The surface this binder covers is the face of a β-sheet, together with the loops at its edges, on an AsnC/Lrp ligand binding domain-containing transcription regulator from Chloroflexota. The binder is a 70-residue minibinder that lays two helices and their connecting loop across it.

Target sequence: MKAHVLVKTQKMETANVVEVMRRVKGVVVADLTFGSYDAIAIVEAEDLNAPGRAIIREIRTLSGILDTITCLAVGATTPAGSR

Starting binder sequence: MSKETVRTQLESAIEVIKAFRESENRRAHVANAEELLANFRKLAEEFGDPELDELLERLTAAYESFMAAV

Structure prediction before any mutation:
């Protein structure tokens, strides 16, 4: 399961934010972009419930991040076990 | 999934493909861009809604623009 996270950073923080995102377990790609957003991260997890949510939350709380948008990679939605 | 959720996800996917096109390493994103388009095409076709079909056309155009830049 993959999620794509678009990231808006504080001015001058983008390179540092990208480097830190690359160190988050479950982030398989982090790259600089230009335009409406400053960076993109691709999160891969076996399960979008607890592990996936934890990774996305960790990204959202990183210093230098102003805003995020998450796009879930649909079509691989498996019914999650009840919690 | 509700139509509203699919619409929001399609709009987000368009922004993801546009970000891939403007990224430092465009080539690294080709496989993900193809997967995104294929997944959202399947999802939009299951709904059969004209608004979602229009968004799928916009996603396809973003993908083509991205691939032209790779």
């Amino acid at each position: 399961m993959k999620a794509h996270v678009l990231v808006k950073t504080q001015k001058m923080e983008t390179a540092n934010v990208v480097e830190v995102m690359r160190r988050v377990k479950g982030v398989v790609v982090a790259d600089l972009t230009f335009g409406s957003y400053d960076a993109i991260a691709i999160v891969e997890a076996e399960d979008l419930n607890a592990p996936g949510r934890a990774i996305i939350r960790e990204i959202r709380t990183l210093s230098g991040i102003l805003d995020t948008i998450t796009c879930l990679a649909v079509g691989a939605t498996t019914p999650a076990g009840s919690r | 999934m509700s139509k509203e959720t699919v619409r929001t996800q399609l709009e987000s996917a368009i922004e993801v493909i546009k970000a891939f096109r403007e990224s430092e390493n465009r080539r690294a994103h080709v496989a993900n861009a193809e997967e995104l388009l294929a997944n959202f095409r399947k999802l939009a076709e299951e709904f059969g809604d004209p608004e979602l079909d229009e968004l799928l056309e916009r996603l396809t155009a973003a993908y083509e623009s991205f691939m032209a830049a790779v």

The structures and outcomes here are all computed, with each verdict resting on a predicted interface and none on an experiment. Every mutation is in the binder, and each variant is built on and compared with the baseline, the best design so far.

The binder's helix 1 runs past target Leu72, Cys71, Leu6 and His4 toward Thr33 and Phe34. Its loop lies by target Asp31 and Leu32, and helix 2 returns past target Lys2 and His4 to Val74.

We begin with p.Asn39Val, in helix 2, where the asparagine rests against target Val74. The mutation is predicted to be tolerated, with no gain, and the baseline stands. Valine only grazes Val74, which suggests that close contact from this position contributes little.

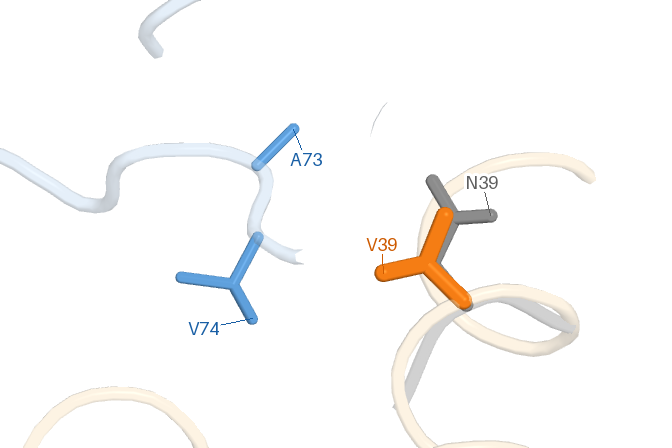
The p.Asn39Val site beside target Ala73 and Val74, with the old side chain in gray, the new one in orange and target residues in blue. Dashes in these pictures mark polar contacts in a single prediction; only those that persist from model to model count as bonds in the text.

At the end of helix 1, p.Glu22Phe replaces a glutamate that lies against target Phe34 and shares a backbone hydrogen bond with it. The modelled interface is essentially unchanged, so glutamate stays. Phenylalanine still contacts Phe34, while its backbone bonds to target Thr33. Pairing the aromatic residues brings no evident benefit.

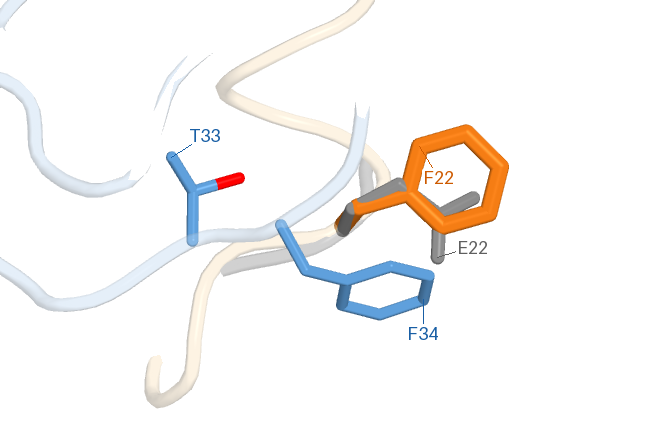
The p.Glu22Phe mutation with target Thr33 and Phe34.

Binder Val16, midway along helix 1, sits on target His4 and Leu6. The variant p.Val16Thr underperforms in silico and is dropped. Threonine keeps His4 but loses Leu6. It has nearly the shape of valine, with a hydroxyl in place of a methyl, so the likely cost is polarity at a nonpolar contact.

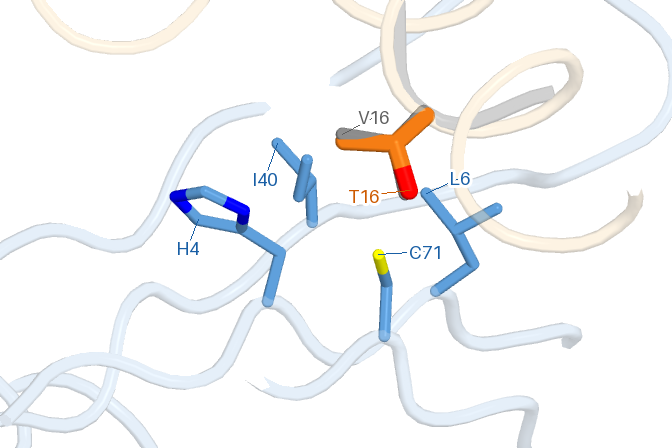
The p.Val16Thr mutation with target His4, Leu6, Ile40 and Cys71.

The next variant combines p.Ser23Asp and p.Leu43Phe. The loop serine hydrogen-bonds to target Asp31, and the helix 2 leucine leans on target Val74. Together the mutations are predicted to be severely damaging, and the binder can no longer be placed reliably. A carboxylate beside Asp31 could be repelled, and a larger ring could crowd Val74, but this variant cannot separate the two.

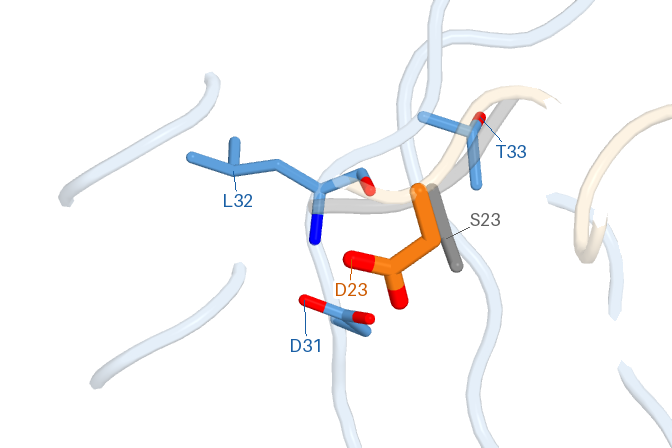
The p.Ser23Asp mutation near target Asp31, Leu32 and Thr33, with the variant laid onto the baseline's pose.

In helix 1, p.Glu15Gln alters a residue that brushes target Leu6, Ser36 and Tyr37, while p.Glu22Asp shortens the one against target Phe34. The pair is neutral in silico and is not adopted. Gln15 still skims Leu6 and Tyr37, and Asp22 retains both the Phe34 contact and the backbone bond, which needs no particular side chain.

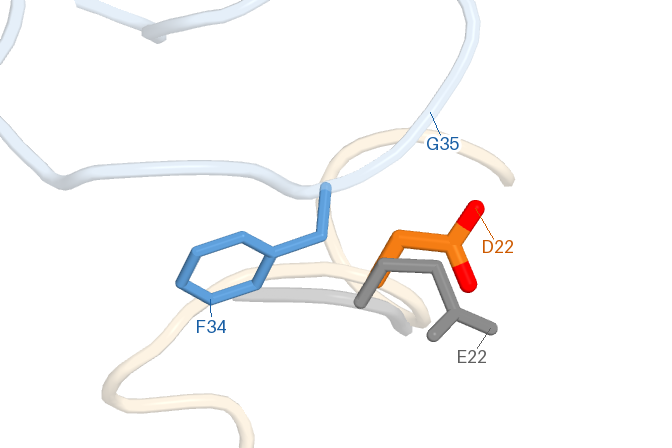
The p.Glu22Asp mutation with target Phe34 and Gly35.

At the binder's N-terminus, p.Met1Leu exchanges a methionine that touches target Val74. The modelled interface deteriorates, and methionine is retained. Leucine makes no lasting contact with the target, perhaps because its branched side chain has less reach.

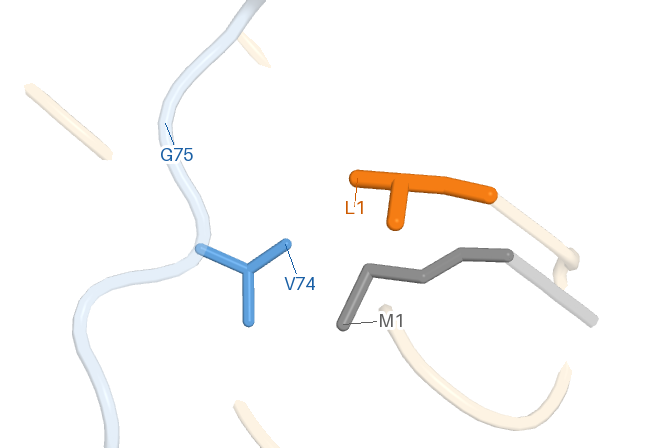
The p.Met1Leu mutation with target Val74 and Gly75.

With p.Ser23Glu, the serine that bonds to target Asp31 is changed on its own. This variant underperforms by a wide margin in silico, and its position on the target becomes uncertain. Plausibly, a small hydrogen-bond donor has given way to a group that is both too large and repelled by Asp31.

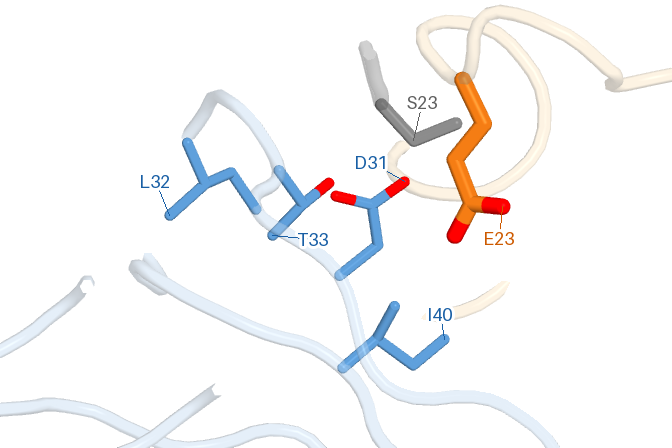
The p.Ser23Glu mutation with target Asp31, Leu32, Thr33 and Ile40.

Binder Leu36, in helix 2, lies against target His4. The mutation p.Leu36Tyr is predicted to be damaging. No dependable arrangement of the complex emerges, so we cannot read off new contacts. One possibility is that the long, rigid ring does not fit between helix and sheet.

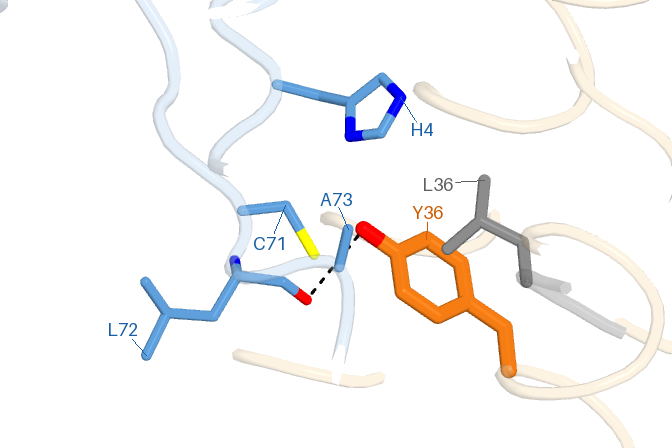
The p.Leu36Tyr mutation with target His4, Cys71, Leu72 and Ala73.

The variant p.Ser23Arg puts a positive charge in place of the serine bonded to target Asp31. The modelled interface deteriorates, though less than with glutamate, and again the docking is unresolved. Charge repulsion therefore cannot be the whole story. Both signs of charge fare poorly, which suggests that the site favors a small, neutral side chain. Serine stays.

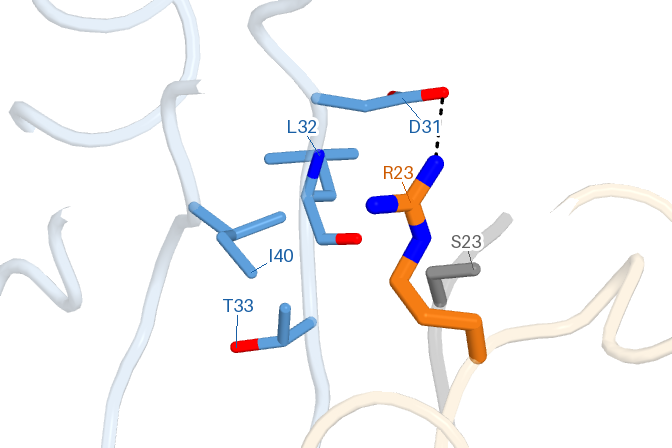
The p.Ser23Arg mutation with target Asp31, Leu32, Thr33 and Ile40.

Now take p.Phe40Leu with p.Leu43Gln, both in helix 2. The phenylalanine covers target Cys71 and Val74, and the leucine also meets Val74. In silico the pair underperforms and is set aside. Leu40 contacts target Ala73 instead, and Gln43 only glances off target Thr77. Binder Gln9 gains a bond to the Ala73 backbone and binder Leu36 reaches Val74, but these apparently do not replace the lost nonpolar cover. Neither mutation can be blamed individually.

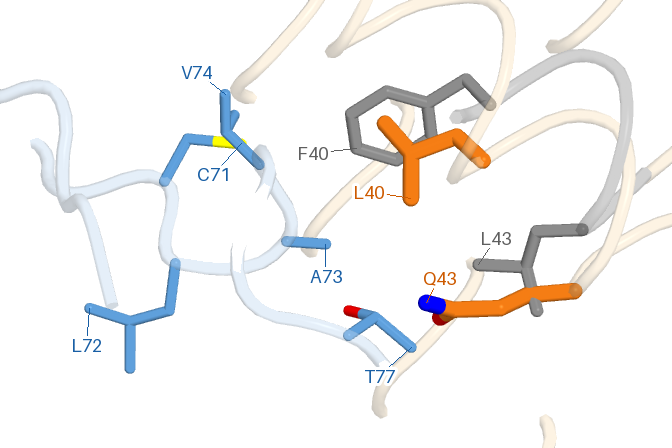
The p.Phe40Leu and p.Leu43Gln mutations with target Cys71, Leu72, Ala73, Val74 and Thr77.

Back in helix 1, p.Phe20Met replaces a ring that sits on target His4 and Ile40. It is predicted to be advantageous and becomes the baseline. Methionine keeps Ile40 and, in this model, gives up His4. The contacts alone do not explain the gain, although a flexible nonpolar chain may settle onto the sheet more easily than a ring.

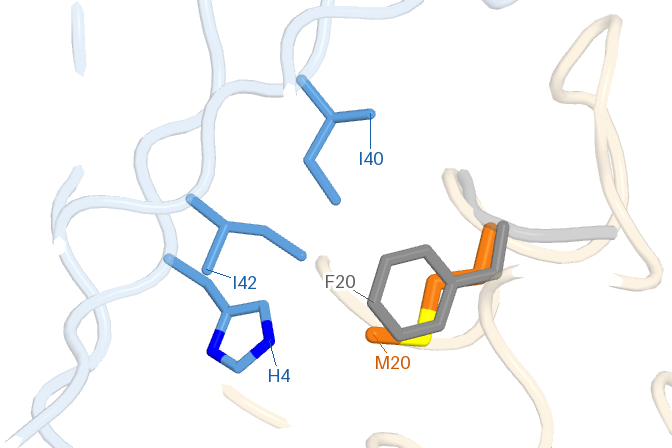
The p.Phe20Met mutation with target His4, Ile40 and Ile42.

Its neighbor, binder Ala19, now forms a backbone hydrogen bond to target Thr33. With p.Ala19Val the modelled interface deteriorates, so alanine remains. Valine contacts target Leu6, Thr33 and Tyr37, and binder Glu24 gains target Phe34. However, the backbone bonds from binder residues 19, 22 and 23 to Thr33 disappear, as does the contact of binder Phe40 with target Cys71. The added bulk probably holds the helix away from the target.

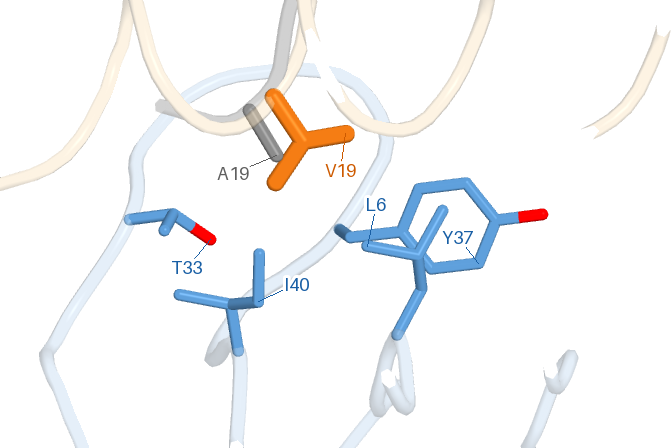
The p.Ala19Val mutation with target Leu6, Thr33, Tyr37 and Ile40.

Early in helix 2, p.Ala28Arg lengthens a residue that has no consistent contact with the target. The variant outperforms the baseline in silico and replaces it. Arginine lies along target Val29 and Asp31 and forms a salt bridge with Asp31. Elsewhere, binder Glu15 gains target Ile69, while binder Asn39 and Phe40 lose target Val74. The salt bridge is the likely benefit. Compare position 23: whether arginine helps near an acid seems to depend on having room to reach it.

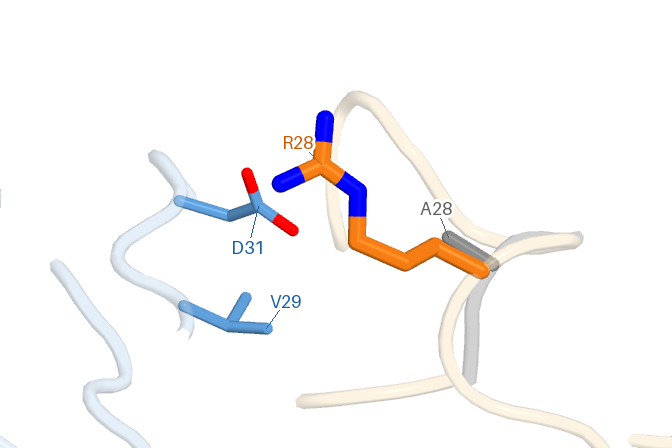
The p.Ala28Arg mutation with target Val29 and Asp31.

Next door, p.His29Tyr changes a histidine that hydrogen-bonds to target Asp31. The modelled interface improves, and tyrosine joins the baseline. It preserves the bond and also lies against target Val29, Asp31, Ile40 and Ile42. Binder Asn39 regains target Val74, while binder Phe40 loses target Ala73. Tyrosine seems suited to this mixed patch, offering a hydroxyl to the acid and a ring to the nonpolar side chains.

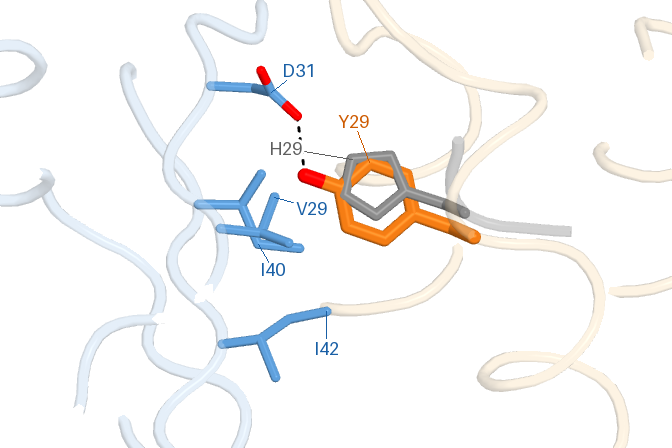
The p.His29Tyr mutation with target Val29, Asp31, Ile40 and Ile42.

Binder Gln9, in helix 1, hydrogen-bonds to the backbone of target Leu72. The mutation p.Gln9His is predicted to be damaging and is discarded. Histidine loses the bond and makes only slight contact with target Cys71. Its shorter, stiffer side chain presumably cannot present a polar group where the glutamine amide does.

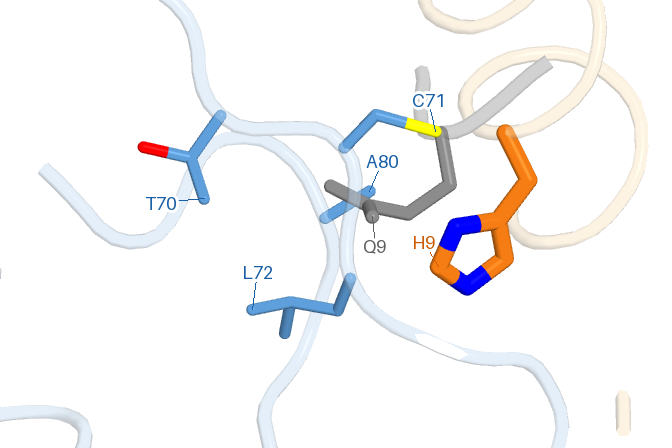
The p.Gln9His mutation with target Thr70, Cys71, Leu72 and Ala80.

In helix 2, p.Lys42Arg swaps a lysine that does not steadily engage the target. It is tolerated in silico and leaves the baseline as it is. Arginine finds no partner either, as we might expect of a like-for-like exchange outside the contact surface.

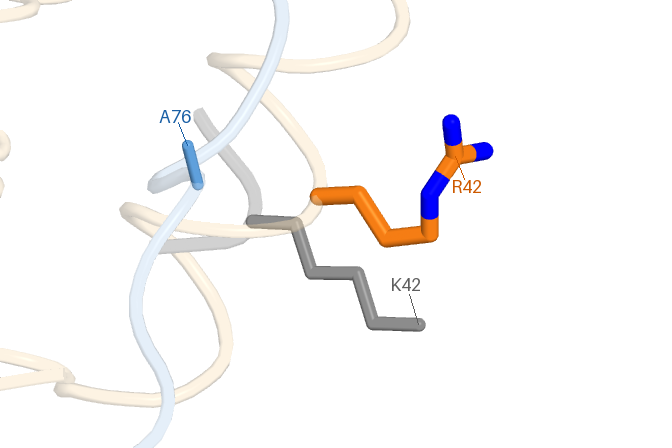
The p.Lys42Arg mutation near target Ala76.

Consider p.Glu24Met together with p.Leu36Lys. The loop glutamate forms a salt bridge with target Arg22, lies against target Asp31 despite their like charges, and contacts target Leu32, bonding to its backbone through both main chain and side chain. The leucine rests on target His4. The modelled interface deteriorates sharply, leaving no trustworthy placement of the binder. Methionine cannot make glutamate's polar side-chain bonds, and lysine brings positive charge near target Lys2. Either or both could be responsible.

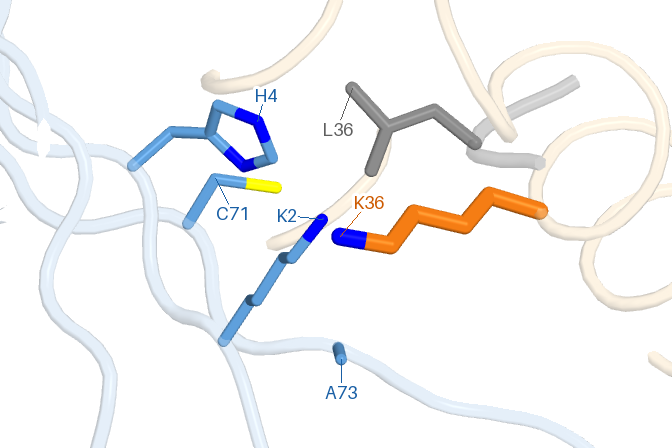
The p.Leu36Lys mutation near target Lys2, His4, Cys71 and Ala73, with the variant laid onto the baseline's pose.

Another pair, p.Ser12Ala and p.Glu22Asn, changes helix 1 where the serine meets target Cys71 and the glutamate meets target Phe34. The combination is predicted to be advantageous, and both mutations are carried forward. Ala12 keeps the Cys71 contact, and Asn22 keeps Phe34 while adding a hydrogen bond to its backbone. Binder Gln9 gains a bond to the backbone of target Thr70, and binder Ser23 loses its backbone bond to target Thr33. Alanine favors helices and asparagine can donate a side-chain hydrogen bond, but the credit cannot be divided.

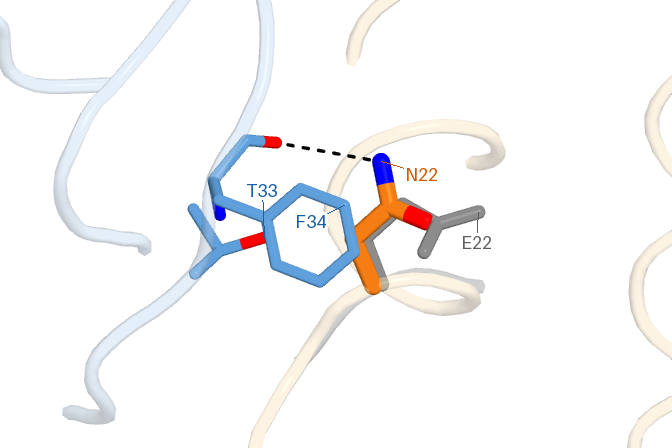
The p.Glu22Asn mutation with target Thr33 and Phe34.

With p.Leu36Asn we return to the leucine on target His4. The variant underperforms in silico, and leucine is kept. Asparagine scarcely reaches His4. Farther off, binder Glu24 loses its salt bridge to target Arg22, its contact with Asp31 and its side-chain bond to the Leu32 backbone. Taken with the tyrosine and lysine variants, this suggests that position 36 needs a medium-sized nonpolar side chain to seat the binder.

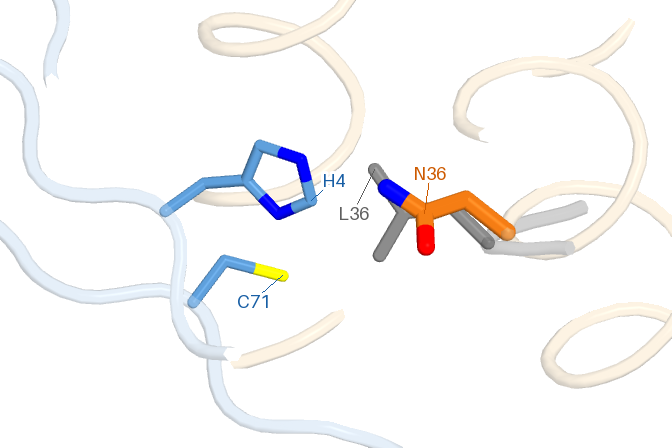
The p.Leu36Asn mutation with target His4 and Cys71.

The best design overall carries p.Ser12Ala, p.Phe20Met, p.Glu22Asn, p.Ala28Arg and p.His29Tyr. It far outperforms the starting design in silico, and its interface is predicted with confidence.

Final binder sequence: MSKETVRTQLEAAIEVIKAMRNSENRRRYVANAEELLANFRKLAEEFGDPELDELLERLTAAYESFMAAV

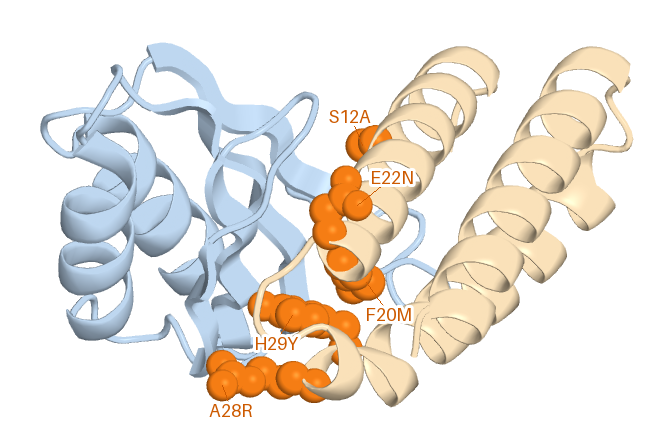
The final complex, with the target in pale blue, the binder in pale orange and side chains that differ from the start as orange spheres.

What does this target want from a binder? Around target Asp31, the predictions favor a long cationic side chain at binder position 28, tyrosine at 29 to bond with the acid while covering Val29, Ile40 and Ile42, and a small, neutral serine at 23. Binder Glu24, paired with target Arg22, appears worth keeping, though it is never changed alone.

Over target His4 and Leu6, the predictions favor nonpolar side chains of moderate size: Val16, Leu36 and Met20, which touches His4 in the final model. Near target Cys71 and Val74, they favor keeping Met1 and the Phe40 and Leu43 pair. Exposed target backbone is served by amides, namely Gln9 at Thr70 and Leu72, and Asn22 at Phe34, the latter supported only in combination with Ala12. Binder positions 15, 39 and 42 accept the substitutions tried.

The changes to avoid, by these predictions, are added bulk at binder position 19, large or charged residues at 23, polar residues at 16 and 36, a bulky ring at 36, and loss of the amide at 9.